# Fitting a nanobody to a tyrosine loop in a DUF2513 protein

A tyrosine sits in a loop of this DUF2513 domain-containing protein, with serines and a glycine just along the chain. Beside the loop lies a helical surface that mixes charged and hydrophobic side chains. The binder modelled against this site is a nanobody of 113 residues.

Target sequence: MVFQPNEDYNKMVMLYIRDNLTYRSSGKPIIIKPRHIWSCNKNCDYLLICLTVEYLCIKGLLIRQRNDVSPKATNIIGISEIGFEYIDLIENSSIWDKVKTGFSVDKFLSFINTGLSIAEIITKLSL

Starting nanobody: EVQLVESGGGVVQPGGSLRLSCVASRINIRYSVMAWYRQTPGNQRDWLATINSNGKTDYADSVKGRFTVSRDNAKNTVYLQMNSLRPEDTALYYCRDLSRDYWGQGTLVTVSS

Folding the sequences together gives this model.
């Protein structure tokens, strides 16, 4: 079965990680797991959360501890710079009101991969 | 180039107060977890306080009740308010972006009679 990205899950997962990352006094990240996300979002599909986390790690928005684990075993340790730029975009209410229902992580990344600045991406999404 | 620049250090008498600032450039710290540390000569850097992106704070026992960390995301700045200072608070004070694992250069605080 081919996983189809769910943009509501993408947003929920990214915002949960942003809000819940914490660190030991040494500076080492405290691991977040898919089950932690699900425990605060019990109305959501747990397997879909696991697959969404894996998808966001593969796409480079989240940083995971190991690359060779199943989706349920993913250990999230951080958010990448691109992940922070995604969050900035989805939380800008003036931009969000202008973006059509076609917004997605894949569309965001396609603009980043062409070398566009965030300002240029905002302009293109605001058509 | 990313920079975290601490300021506000100086010489103060015991019982006095200082406010440290940490200004970030070339990164937006709005979503970062930020922390303050201090270091005395010959020792490792000691954690003092952490503030997460939504403003939630945590403190080391040695400074709880005397130090307050805060942030102003519009100014891309984190603060450490230090009250009731003691000679043992004399140290080089650093801010750190925990989310990016980046350190500032430090500002010196001296508490002496």
């Amino acid at each position: 079965m081919v996983f189809q990205p769910n943009e509501d899950y993408n947003k929920m997962v990214m915002l949960y990680i942003r809000d819940n990352l914490t660190y030991r006094s040494s500076g080492k990240p405290i691991i977040i797991k898919p089950r932690h996300i699900w425990s605060c979002n019990k109305n959501c599909d747990y397997l879909l959360i696991c697959l969404t986390v894996e998808y966001l790690c593969i796409k480079g928005l989240l940083i995971r501890q190991r690359n060779d684990v199943s989706p349920k075993a993913t250990n999230i340790i951080g958010i990448s710079e691109i992940g922070f730029e995604y969050i900035d975009l989805i939380e800008n209410s003036s931009i969000w009101d202008k973006v059509k229902t076609g917004f997605s992580v894949d569309k965001f990344l396609s603009f980043i991969n062409t070398g566009l600045s965030i300002a240029e991406i905002i302009t293109k999404l605001s058509l | 180039e990313v920079q975290l620049v601490e300021s506000g250090g100086g010489v103060v008498q015991p019982g006095g107060s200082l406010r440290l600032s940490c200004v970030a450039s070339r990164i937006n710290i709005r979503y970062s977890v930020m922390a303050w540390y201090r270091q005395t000569p010959g020792n490792q850097r000691d954690w003092l306080a952490t503030i997460n992106s939504n403003g939630k704070t945590d403190y080391a026992d040695s400074v709880k009740g005397r130090f307050t960390v805060s942030r102003d995301n519009a100014k891309n700045t984190v603060y450490l308010q230090m009250n009731s200072l003691r000679p043992e608070d004399t140290a080089l004070y650093y801010c750190r972006d925990l989310s990016r694992d980046y350190w500032g250069q430090g500002t010196l605080v001296t508490v002496s009679s």

The structures, and the effect of every sequence change, are computed predictions rather than measurements. Residues are numbered sequentially along each chain, not by an antibody scheme.

At the start, the target's tyrosine, Y23, meets binder V33 from CDR1 and L98 from CDR3. Binder Y37 and R96 hydrogen-bond to the backbone of target S25 and S26, while binder W47 rests against S25. On the helical side, binder Y31 lies among target R18, F84, I87, D88 and E91, and binder R100 forms a salt bridge with target E81.

Each design is made from the running best and compared with it.

## Y31->F

Y31->F in CDR1 is expected to leave affinity about the same. Phenylalanine keeps the ring's contacts with target R18, F84, I87 and D88, but lacks the hydroxyl that hydrogen-bonds to D88 and E91. Those bonds seem to add little in this pose, perhaps because water serves the acidic groups just as well. The starting design remains the running best.

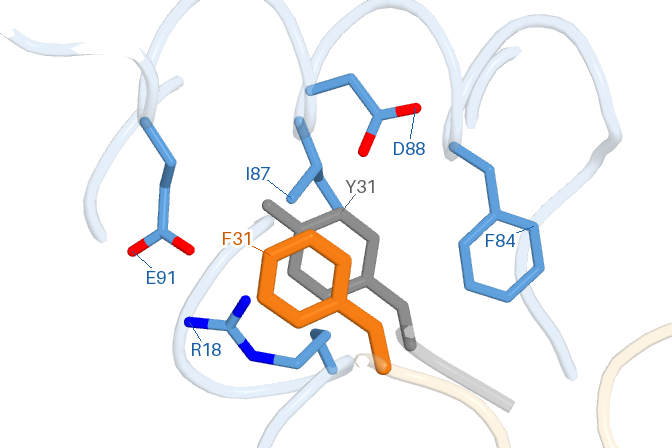
Y31->F beside target R18, F84, I87, D88 and E91, with the old side chain in gray, the new one in orange and the target's residues in blue. Only one of the repeated predictions is pictured each time, with dashes for its possible hydrogen bonds; the text counts only contacts that most of the models share.

## L98->S/S99->D

Together, the CDR3 substitutions L98->S/S99->D are expected to reduce affinity sharply, and the nanobody can no longer be placed with confidence. Before the change, binder L98 leans on target Y23, while S99 only grazes Y23 and F84. Losing a hydrophobic contact and putting a charge near aromatic rings could each be costly, but this design cannot separate them.

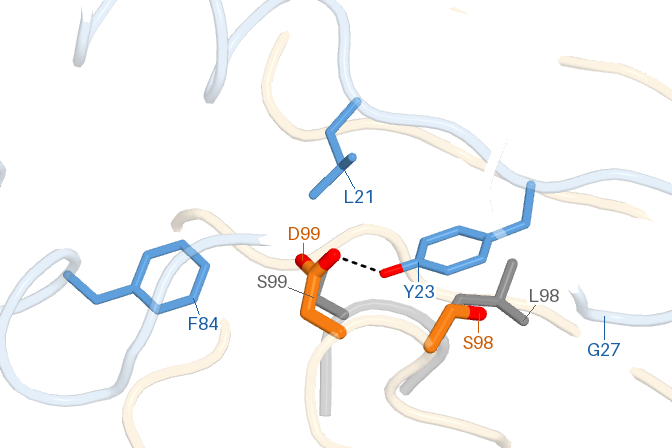
L98->S/S99->D with target L21, Y23, G27 and F84.

## N54->S

In CDR2, N54->S is expected to enhance affinity. The asparagine only brushes target D19, whereas the smaller serine settles against it. Elsewhere, binder Y31 loses its contact with target R18 and its hydrogen bond to E91, so the contacts do not clearly explain the gain. This design becomes the running best.

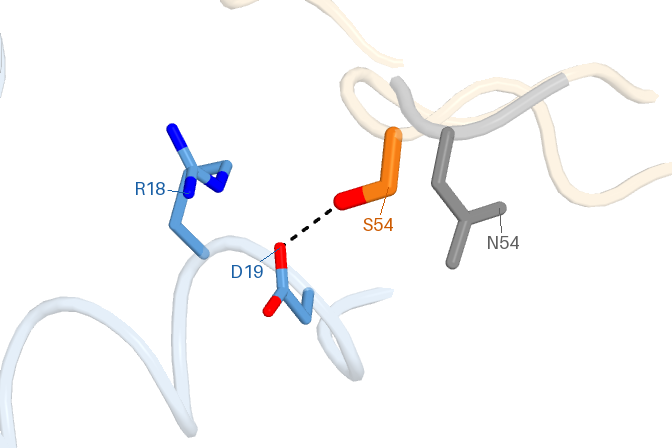
N54->S near target R18 and D19.

## N52->Y/T57->I

The CDR2 pair N52->Y/T57->I is also expected to enhance affinity. Binder N52 hydrogen-bonds to the backbone of target D19. Tyrosine instead lies against T22 and bonds to the backbone of Y23. Position 57 has no lasting target contact as either threonine or isoleucine.

The pose shifts as well. Binder Y31 regains target R18 but loses its bond to D88, while binder S99 gains contact with F84 and R100 presses against E81. A ring with a polar tip plausibly suits the loop, though the gain belongs to the pair. Both substitutions join the running best.

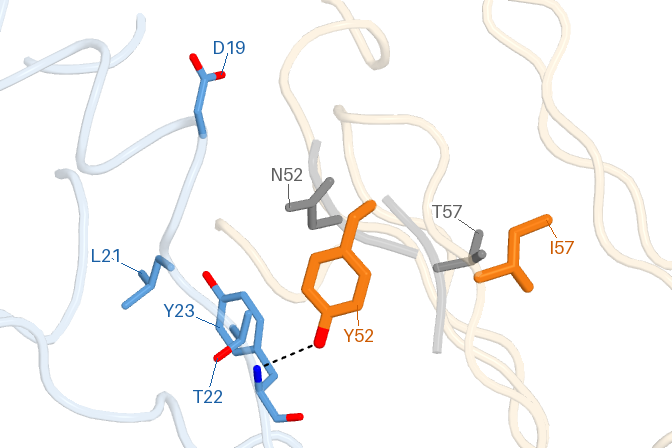
N52->Y/T57->I with target D19, L21, T22 and Y23.

## Y31->K

With Y31->K, affinity is expected to fall. In the shifted pose, the binder's tyrosine rests against target R18 and E91. Lysine touches I87 and makes salt bridges with D88 and E91, but it also brings its positive charge close to R18. That repulsion may outweigh the new salt bridges, and the running best keeps its tyrosine.

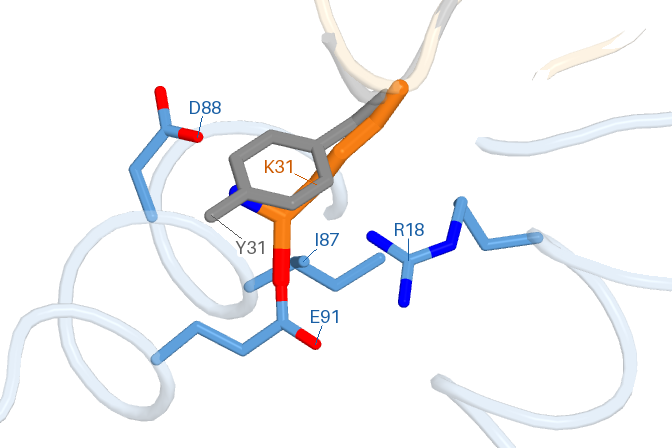
Y31->K among target R18, I87, D88 and E91.

## R96->Q/R100->F

A large reduction in affinity is expected from R96->Q/R100->F, which removes two CDR3 arginines and leaves the binding pose uncertain. In the running best, R96 hydrogen-bonds to the backbone of target S26, while R100 lies against E81 and F84 and pairs with E81's charge. Glutamine has a shorter reach and phenylalanine cannot form a salt bridge, so either substitution could be responsible.

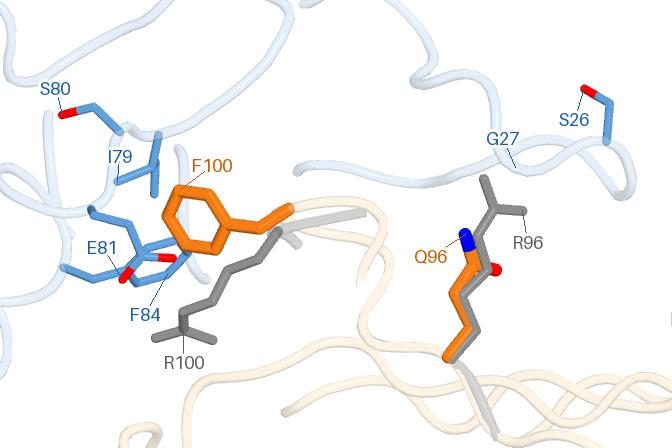
R96->Q/R100->F laid onto the earlier design's pose, with target S26, G27, I79, S80, E81 and F84.

## L98->N

On its own, L98->N is expected to reduce affinity greatly. The model finds no reliable placement for this variant. Asparagine is close to leucine in size and branching, but it offers a polar amide where the binder had a hydrocarbon surface against target Y23. The result suggests that this contact needs hydrophobic character.

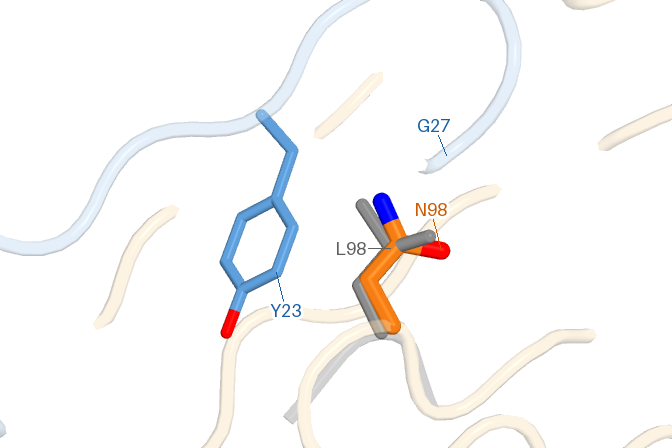
L98->N laid onto the earlier design's pose, next to target Y23 and G27.

## V33->R/L98->K

V33->R/L98->K, spanning CDR1 and CDR3, is expected to cause a steep drop in affinity. Both original side chains touch target Y23, and both give way to long, positively charged ones. Such residues can interact well with aromatic rings, but here no dependable pose emerges. Crowding or the cost of burying charge may be the reason, and the share due to V33->R is unknown.

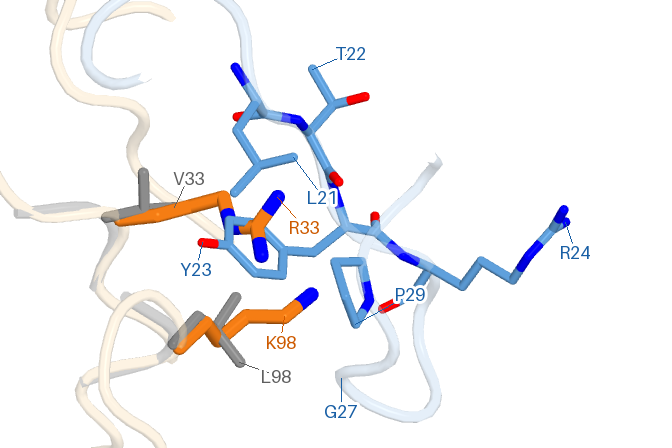
V33->R/L98->K laid onto the earlier design's pose, with target L21, T22, Y23, R24, G27 and P29.

## Y31->N

Y31->N is expected to enhance affinity greatly. Where the binder's tyrosine rests against target R18 and E91, asparagine hydrogen-bonds to both R18 and D88 and fits against R18 and F84.

An amide can accept a hydrogen bond through its oxygen and donate through its nitrogen. That probably suits a spot between a basic and an acidic residue, since it serves both without the repulsion lysine brings. N31 is carried into the running best.

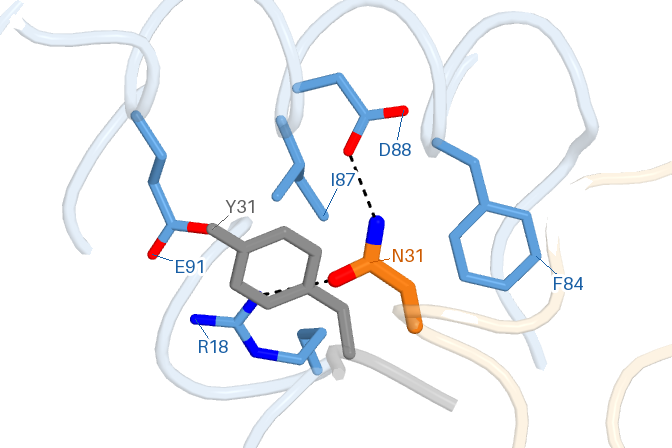
Y31->N with target R18, F84, I87, D88 and E91.

## N31->I/S53->T

Affinity is expected to drop substantially with N31->I/S53->T. Isoleucine touches target R18, F84 and I87 but cannot keep asparagine's hydrogen bonds to R18 and D88. In CDR2, threonine turns a glancing contact with R18 into a closer one and bonds to its backbone. The lost bonds at position 31 are a plausible cause, although the two substitutions are tested together here.

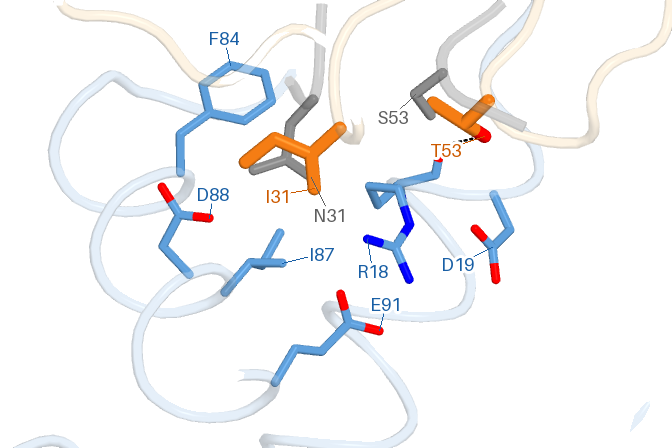
N31->I/S53->T with target R18, D19, F84, I87, D88 and E91.

## L98->W

L98->W is expected to reduce affinity severely. In the running best, binder L98 nestles against both target Y23 and G27, whereas the tryptophan variant has no trustworthy pose. The large indole is probably too bulky for this part of the loop, so hydrophobic character alone does not seem to be enough.

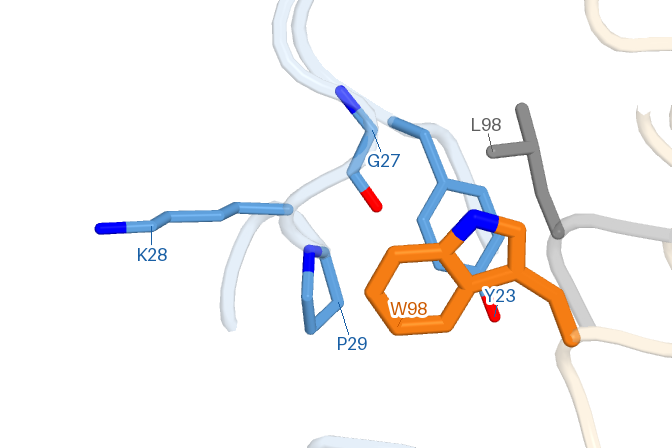
L98->W beside target Y23, G27, K28 and P29.

## S54->N

Restoring the original CDR2 residue with S54->N is expected to make little difference to affinity. By now the serine has no consistent target contact, and asparagine just skims target D19. The earlier advantage of serine seems to have depended on its surroundings, which have since changed in both sequence and pose. The running best retains S54.

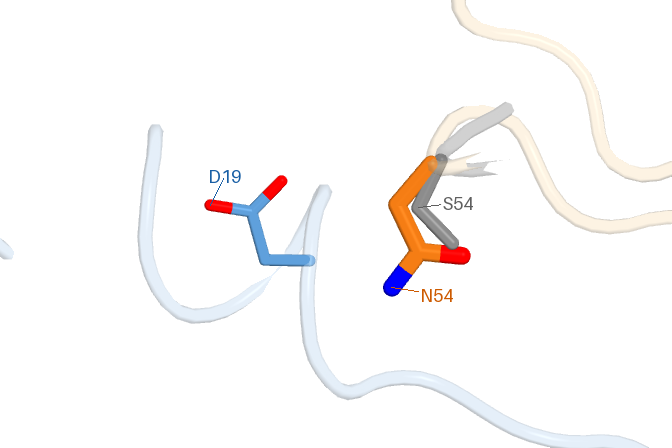
S54->N near target D19.

## R100->K

Although it preserves the charge, R100->K is expected to reduce affinity by a wide margin. Lysine still touches target E81, but the salt bridge and the contact with F84 both disappear. Arginine's longer side chain and flat guanidinium group seem able to engage the acid and the ring at once, which lysine does not manage in this model.

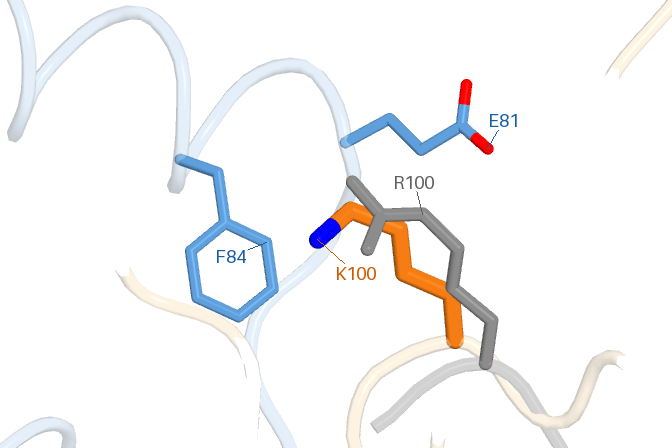
R100->K with target E81 and F84.

## N31->V

A major loss of affinity is expected from N31->V. Valine sits against target E81 and F84, giving up the hydrogen bonds to R18 and D88. Other binder residues adjust: Y52 gains contact with target Y23 and S53 with F84, while S99 and R100 both lose F84. This single substitution supports the idea that asparagine's polar contacts matter, and may help hold CDR1 in place.

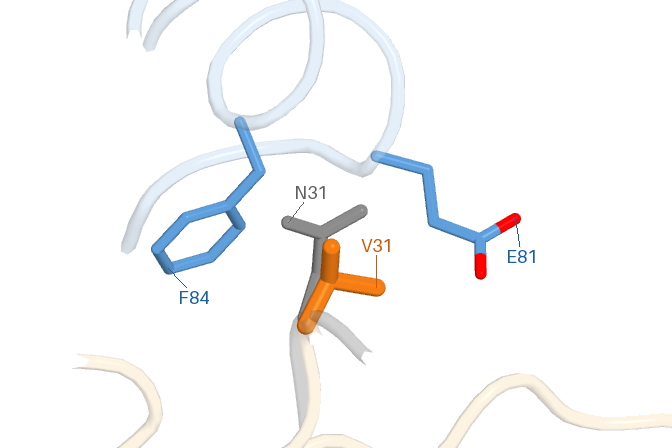
N31->V with target E81 and F84, showing the old binder laid onto the new pose.

## L98->V

L98->V, a change of just one carbon in size, is expected to weaken binding greatly. Valine touches the same target residues as leucine, Y23 and G27, so the contacts alone do not explain the loss. Being shorter and branched nearer the backbone, it may fill the space less well or alter the shape of CDR3.

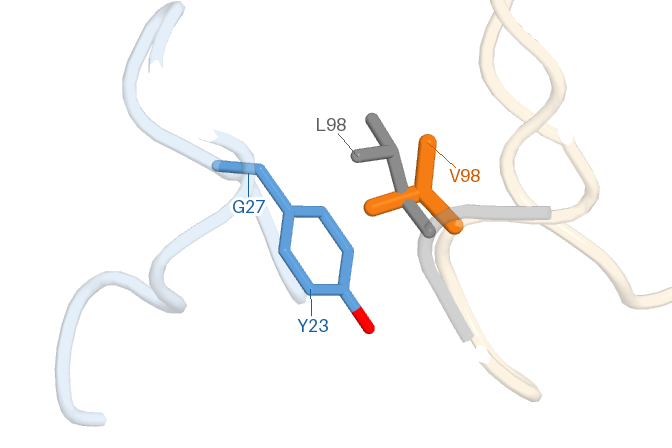
L98->V against target Y23 and G27.

## Y52->I/L98->W

The combination Y52->I/L98->W is expected to reduce affinity heavily, and its placement on the target is uncertain. Isoleucine replaces the binder ring that lies against target T22 and cannot reproduce its hydrogen bond to the Y23 backbone. Tryptophan again replaces the leucine at Y23 and G27. Since L98->W gives a large predicted loss alone, this design says little about position 52.

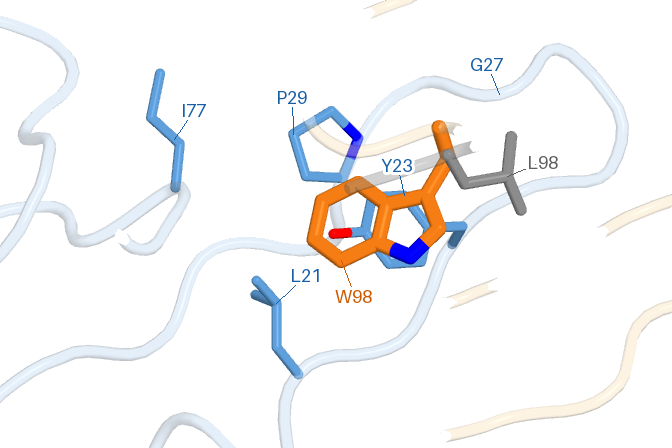
The L98->W substitution laid onto the earlier design's pose, with target L21, Y23, G27, P29 and I77.

## L98->G

Removing the side chain with L98->G is expected to bring a large fall in affinity. Nothing remains of the leucine surface that meets target Y23 and G27, and the model settles on no clear pose. Glycine may also make CDR3 more flexible. The running best keeps L98.

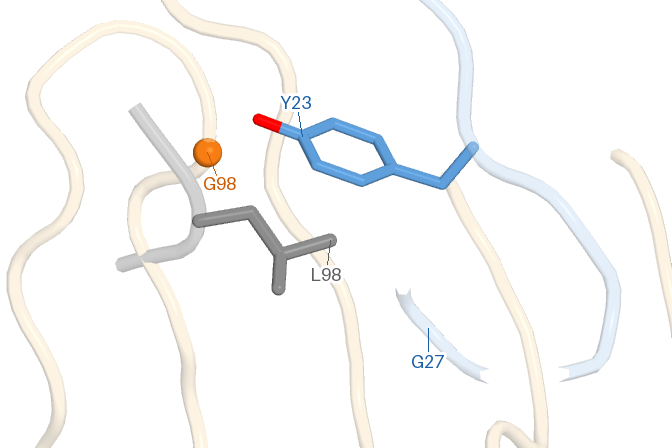
L98->G near target Y23 and G27.

## What this target wants from a binder

The best design overall carries Y31->N/N52->Y/N54->S/T57->I. Its interface is predicted with confidence, and it is expected to bind far more strongly than the starting nanobody.

Final nanobody: EVQLVESGGGVVQPGGSLRLSCVASRINIRNSVMAWYRQTPGNQRDWLATIYSSGKIDYADSVKGRFTVSRDNAKNTVYLQMNSLRPEDTALYYCRDLSRDYWGQGTLVTVSS

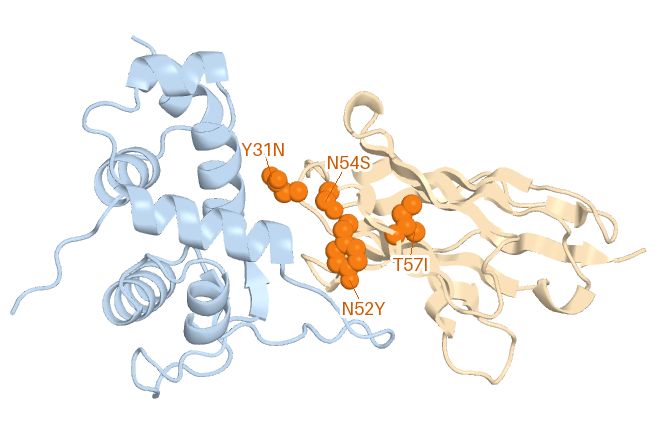
The whole final complex, with the target in pale blue, the binder in pale orange and the side chains that differ from the start as orange spheres.

At the target's loop, the predictions favor leucine at binder position 98, against Y23 and G27. Polar, smaller and bulkier replacements all bring large predicted losses. Around it, binder V33 meets Y23, W47 meets S25, and Y52, Y37 and R96 hydrogen-bond to the loop's backbone. These five are sensible to retain, though none is tested alone.

On the helical side, the predictions favor a small, neutral amide at binder position 31, where asparagine links target R18 and D88. They also favor arginine at position 100, which reaches both E81 and F84. Binder R30 adds a modelled salt bridge to D88, and S99 rests against F84. Positions 54 and 57 make no consistent target contact in the final design.

The changes to avoid, by these predictions, are a positive charge or a branched hydrophobic residue at position 31, lysine at position 100, and any of the tested replacements for L98, even one as conservative as valine.